Side-chain preferences of a minibinder against a Clostridium metallo-endopeptidase

The surface covered by this 92-residue minibinder runs from a strand of the target, an ImmA/IrrE family metallo-endopeptidase from Clostridium, across helices that mix nonpolar and charged side chains. All structures and effects described here are computed predictions, plausible but untested by experiment.

Target sequence: MGRIIYLNGKDGINMEKIEIEKKTNEILSSYDILDIPVDPIDIAKRLNIKVFNRNFNSFSNDTVSGAIKKEDNNINIYVNEEDSIERKRFTIAHELGHYFLHLECNSQKEFVDMHRRTGYNTQLPKEKEANQFAAAILMPEKKVRELYKSINNLGVSESFIIEWLSERFFVSKPAIKFRLKNLGLI

Starting binder sequence: DDDEDDDDDELDDKEYKKKYKKELKKRSKRMTRLLPKFLADALTTQDKEDLIEILQNFAEVIKELAENSGFDKEVRKLKKFFKKLKKILKKQ

Co-folded model of the target and the binder:
Amino acid sequence: MGRIIYLNGKDGINMEKIEIEKKTNEILSSYDILDIPVDPIDIAKRLNIKVFNRNFNSFSNDTVSGAIKKEDNNINIYVNEEDSIERKRFTIAHELGHYFLHLECNSQKEFVDMHRRTGYNTQLPKEKEANQFAAAILMPEKKVRELYKSINNLGVSESFIIEWLSERFFVSKPAIKFRLKNLGLI
Amino acid sequence: DDDEDDDDDELDDKEYKKKYKKELKKRSKRMTRLLPKFLADALTTQDKEDLIEILQNFAEVIKELAENSGFDKEVRKLKKFFKKLKKILKKQ
Repeated sequence: MGRIIYLNGKDGINMEKIEIEKKTNEILSSYDILDIPVDPIDIAKRLNIKVFNRNFNSFSNDTVSGAIKKEDNNINIYVNEEDSIERKRFTIAHELGHYFLHLECNSQKEFVDMHRRTGYNTQLPKEKEANQFAAAILMPEKKVRELYKSINNLGVSESFIIEWLSERFFVSKPAIKFRLKNLGLI
Repeated sequence: DDDEDDDDDELDDKEYKKKYKKELKKRSKRMTRLLPKFLADALTTQDKEDLIEILQNFAEVIKELAENSGFDKEVRKLKKFFKKLKKILKKQ
């Protein structure tokens, strides 16, 4: 049985969250990505993963946000061409999450994995992990904590902090709000 | 006719990079308006000791922006604003 056993950690915390944070820090460090905003296309390029706009209107009215496809040894990411640049950036990072967390351990030679827009509070375990990965890679914990501390010490409102950080990390306000809650800062 | 060019456009092209840079510029402009407005209000509502702490934290935000490329104009604007705030505090 090929189960990921992260829940048996020494201190009983969610080891999948901790492992995802460590993995994203390792990726950023190994590629010498020190600045924010983080451009997830740069990570994809380092992996020889091409990213494409795709028209998903042919799949009825259901909103498909992205897909990852493996053919032979080529991996491509597709994002909904109609999405905002912020949403496209999060989708790319989300699909990279599937690559690193769910497909890197998968020996299948060819597949197509299409992902519907599920929101940040999805109950689907792999989608939760991919959202965690995307948030961590786009909004690195150390940088979020440093900037949150500096801005919060000014005495500004929570809505101001969310707006400022969303601008600084080049993400949506819901994405930065998700990240701040995820880190226990709000 | 079969139009194969209607398939997918790679995001790592000139049009994507141009749109990315344009959005960074818009975001930097919004950031340069938000923080100085708050600090100007603080000058009229906070005592001197609180203002010193606020200015120290503001300087840390300026330092962070200065360490990242693409914010040079915004950093210059914030530094000019910071200098004006320090001058106002000296009058007190």

The binder's N-terminal loop pairs with the target's strand at V51 and N53, its first helix runs from target I85 past F170 to F160, and its second lies beside target L147 and L154. Mutations always refer to the binder, and each variant is compared with the parent sequence, the best design so far.

Under E10V, Y16L, E60K and E67N, predicted affinity moves sharply downward. In the parent, E10 rests on the target's K50 and F52 and Y16 on its I41 and I85, while E60 and E67 make little or no contact. Losing the aromatic ring may matter, but the variant has no reliable pose to settle the question.

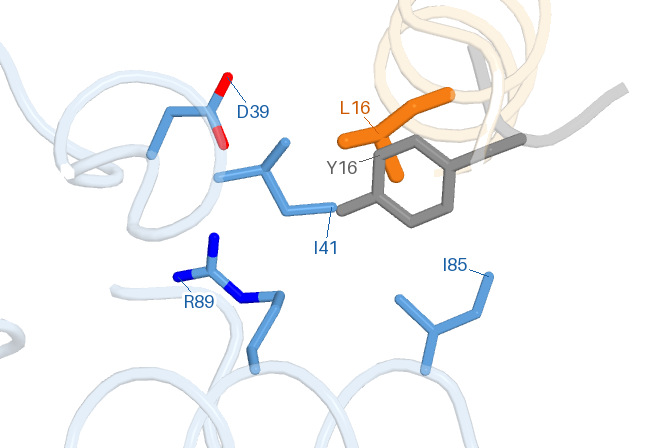
Y16L near D39, I41, I85 and R89, with the old side chain gray, the new one orange and target residues blue. The close-ups each come from a single predicted structure, whose polar contacts are dashed; some don't hold up in repeat predictions, and the text doesn't count them.

The R30K variant brings neither gain nor loss in predicted binding. Lysine keeps the first helix's salt bridge to target E167 and adds one to E163. Either positive side chain seems to suit this acidic patch, and the parent retains arginine.

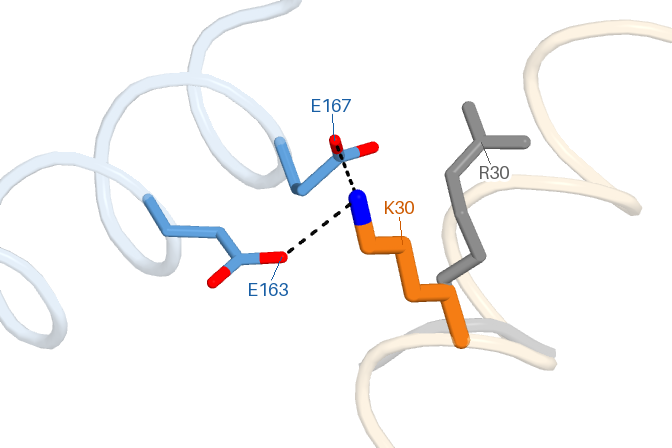
R30K beside target E163 and E167.

Introducing Q46M is expected to raise binding, and the mutation enters the parent sequence. Neither side chain at this loop position touches the target steadily, so the contacts do not explain the gain.

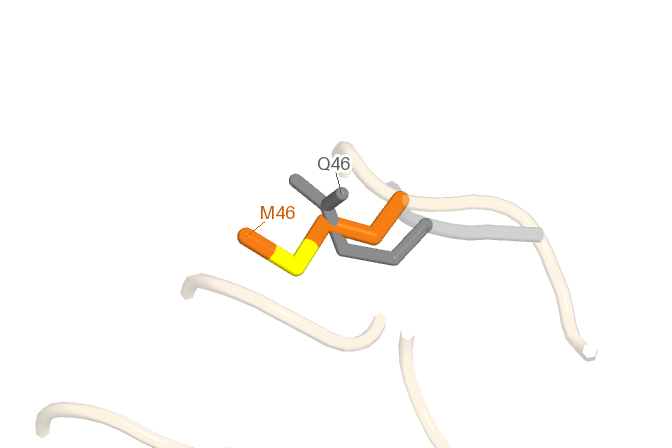
Q46M, with the old binder laid onto the new pose and no target residue close enough to draw.

Consider D3V, N57Y, V61H and E64I, which greatly worsen modelled binding. In the second helix, position 57 trades its hydrogen bond to the target's N153 backbone for contact with S150. Position 61 leaves the target's S150, L154 and W164 for L147, and position 64 loses its salt bridge to K143. Larger rings at 57 and 61 may unseat this helix; position 3 stays clear of the target.

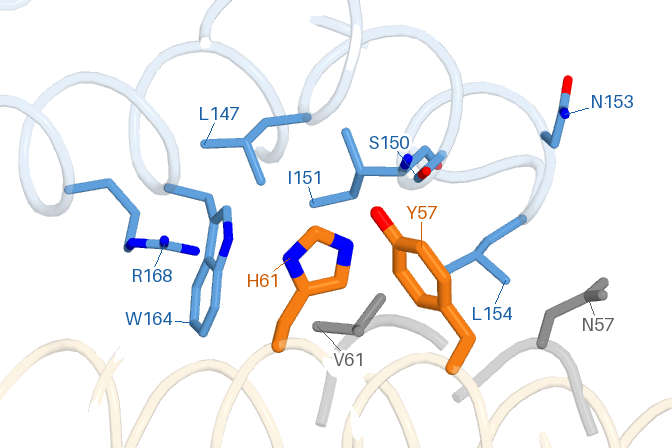
V61H and N57Y among target L147, S150, N153, L154 and W164.

With E10I, K17E, K19F and L34Y in place, predicted binding falls steeply. Y34 keeps the leucine's contacts and adds a hydrogen bond to target E163, F19 settles on I85, and I10 touches only F52. However, K17E removes salt bridges to the target's D39 and D42, and binder Y16 and Y20 both lose I85. Charge reversal near acidic residues and competition for I85 are both plausible causes.

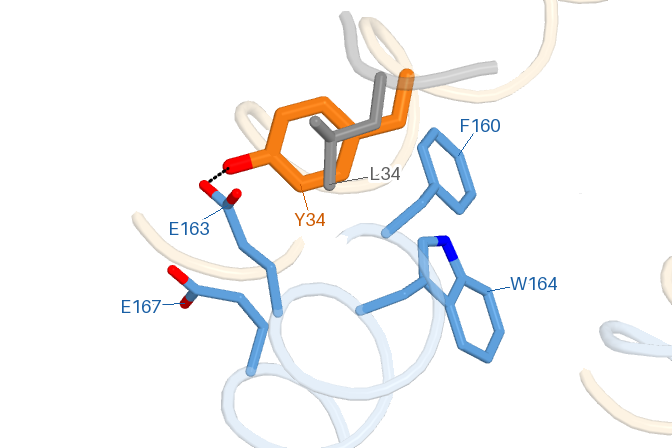
L34Y against target F160, E163, W164 and E167.

Under D5E, E10T, D50Q and E64L, computed affinity moves upward, and all four join the parent sequence. L64 gives up the salt bridge to target K143 but keeps L147 and adds E146, suggesting that nonpolar packing can replace the ion pair. T10 retains target F52 but not K50, and positions 5 and 50 have no steady contact. No single mutation can be credited.

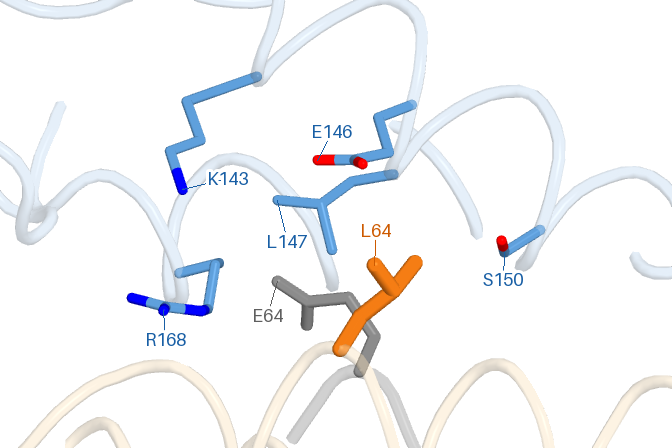
E64L near target K143, E146 and L147.

The variant with D12Q, Y16D, F58V and L64H is predicted to bind far worse. Q12 gains hydrogen bonds to the target's backbone at I49 and V51, H64 gains one to S150, and V58 meets L154. Yet D16 loses the tyrosine's packing on target I41 and I85 and its hydrogen bond to D39. A short acid probably suits neither those nonpolar residues nor the neighbouring aspartate.

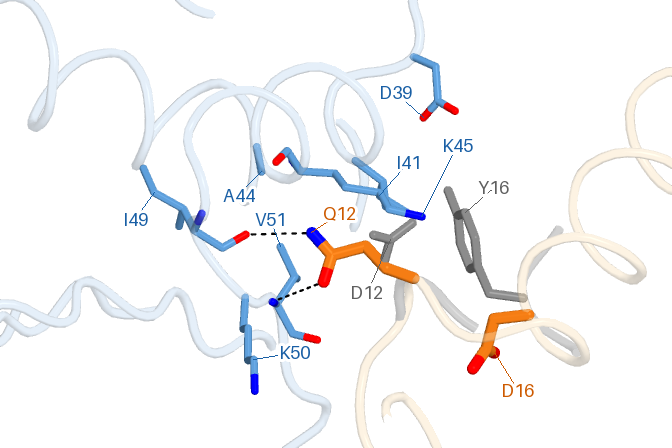
D12Q and Y16D near target D39, I41, K45, I49 and V51.

Introducing D9L, M31L, N68S and S69G should leave modelled binding about level, and the parent stands. L31 keeps the methionine's contacts with target W164, E167 and R168, while L9 replaces a backbone hydrogen bond to N53 with packing. The smaller loop residues at 68 and 69 release target D35 but form backbone hydrogen bonds with I36 and R168, perhaps in compensation.

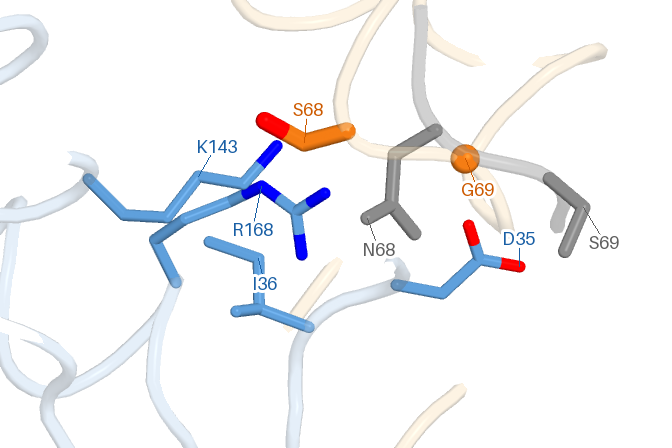
N68S and S69G near target D35, I36 and R168.

Consider E23K, F38L, L65I and E67R, which weaken predicted binding severely. K23 and R67 form new salt bridges to target E86 and D35, respectively. Meanwhile I65 loses the leucine's contact with target W164, and L38 exchanges G155 for F160. The added ion pairs apparently cannot offset the altered nonpolar packing.

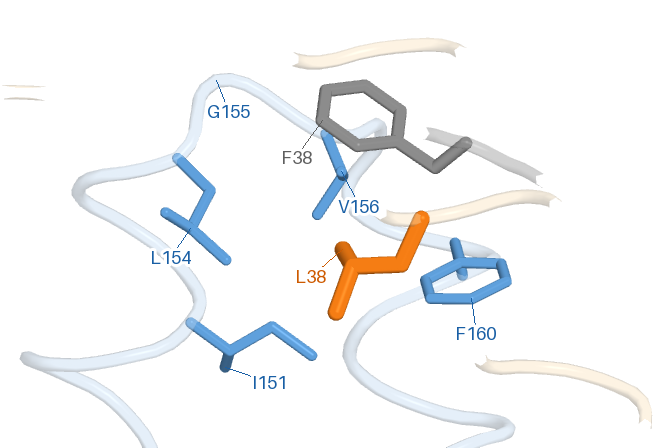
F38L beside target L154, G155, V156 and F160.

With L24W, L35F, N57L and V61D in place, computed binding drops heavily, and no trustworthy pose emerges. In the parent, L24 lies on target P37, L35 on F160 and W164, and V61 on S150, I151 and W164, while N57 bonds to the N153 backbone. Crowding by larger rings, a lost hydrogen bond or a charge in a nonpolar site could each be responsible.

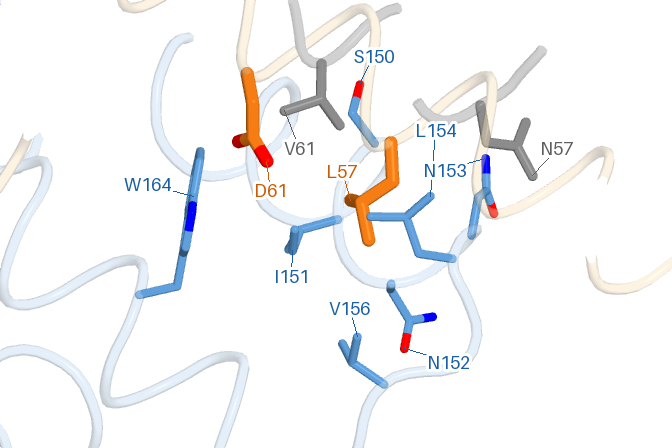
N57L and V61D near target S150, I151, N153 and W164, with the variant laid onto the earlier design's pose.

Under M31L, E53D, Q56F and E60D, predicted affinity rises, and the set is carried forward. L31 still lies against target W164, E167 and R168, though without the backbone hydrogen bond to W164; the other three new residues make no steady contact. Elsewhere, binder L24 regains target F170, and S69 and F71 add contacts with D35 and I36. Since M31L also appeared in a neutral variant, the gain may reflect a subtle repositioning by the combination.

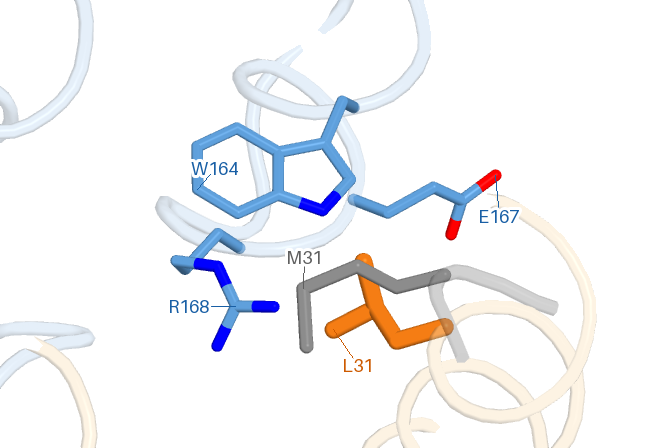
M31L against target W164, E167 and R168.

The variant with Y16M, K19F, E23D and V61Y is expected to bind much worse. It removes the ring lying on target I41 and I85, enlarges a neighbour of I85, shortens the side chain touching F170, and puts a bulky ring where valine meets S150 and W164. Without a dependable pose, these effects cannot be separated.

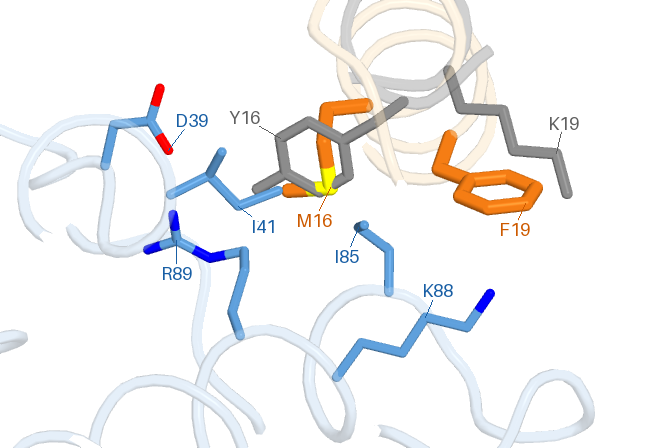
Y16M and K19F near target D39, I41, I85, K88 and R89.

Introducing E74Q lowers predicted binding drastically. In the third helix, E74 forms a salt bridge with target R168, whereas glutamine only grazes W164. Binder L65 also loses R168, and N68 loses D35. Because the two side chains are similar in size, this single mutation points to the negative charge as an anchor for the region.

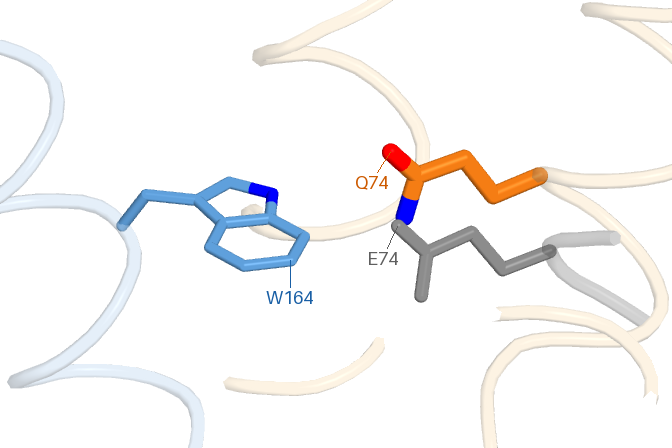
E74Q near target W164, with the old binder laid onto the new pose.

Consider Y20T, L31I, I54V and S69N, which leave modelled binding far weaker. Y20 spans the target's D39, I85, R89 and F170, but threonine reaches only F170. I31 loses target W164, N69 loses a backbone hydrogen bond to D35, and position 54 remains marginal. The shorter, β-branched residues at 20 and 31 probably cover their sites poorly.

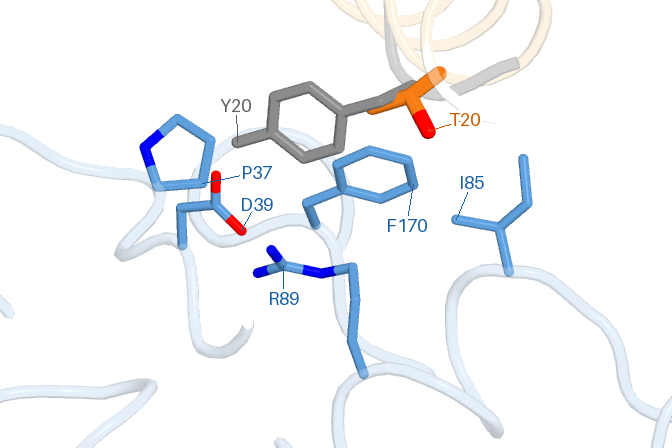
Y20T near target D39, I85, R89 and F170.

With K19R, L24I, F38L and E74I in place, predicted binding falls a long way. I24 keeps the leucine's contacts, but R19 approaches the like-charged target K88, L38 loses G155, and I74 abandons the salt bridge to R168. Given the result of E74Q, that lost charge could be enough to explain the decline.

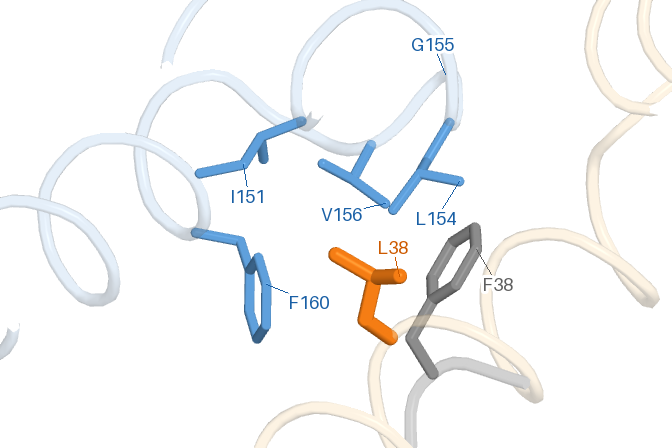
F38L among target I151, L154, G155, V156 and F160.

The best design overall carries D5E, E10T, M31L, Q46M, D50Q, E53D, Q56F, E60D and E64L. It is predicted to bind far better than the starting binder, with a confidently modelled interface.

Final binder sequence: DDDEEDDDDTLDDKEYKKKYKKELKKRSKRLTRLLPKFLADALTTMDKEQLIDILFNFADVIKLLAENSGFDKEVRKLKKFFKKLKKILKKQ

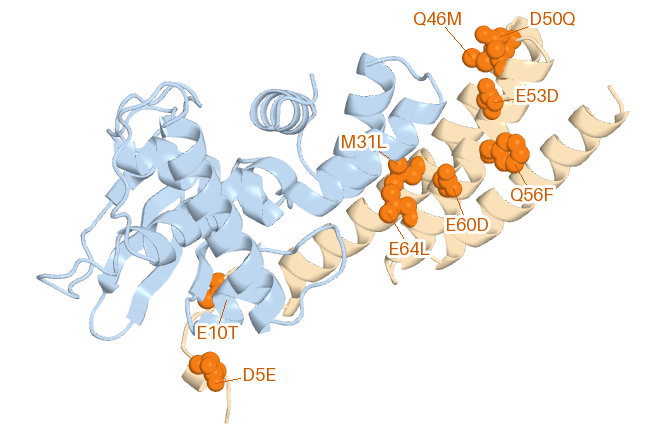
The final complex, with the target pale blue, the binder pale orange and side chains that differ from the start as orange spheres.

The predictions favor a binder that combines nonpolar packing with well-placed charges. The clearest preference is an acid at position 74, facing target R168, while arginine or lysine serves at 30, facing E167. Binder L11 and R27, never varied, hold the target's strand and its E86 and E167, respectively. Evidence from combined mutations, and therefore less certain, supports tyrosines at 16 and 20 around target I85, phenylalanine at 38 by L154 to V156, and asparagine at 57 for the N153 backbone. It also supports leucine or methionine at 31, leucines at 24, 34, 35, 64 and 65, and a compact valine at 61 beside target W164. The changes to avoid are neutralizing position 74, removing the aromatic rings, and putting bulk or charge at 61. Extra hydrogen bonds or salt bridges seem not to repay the loss of these features.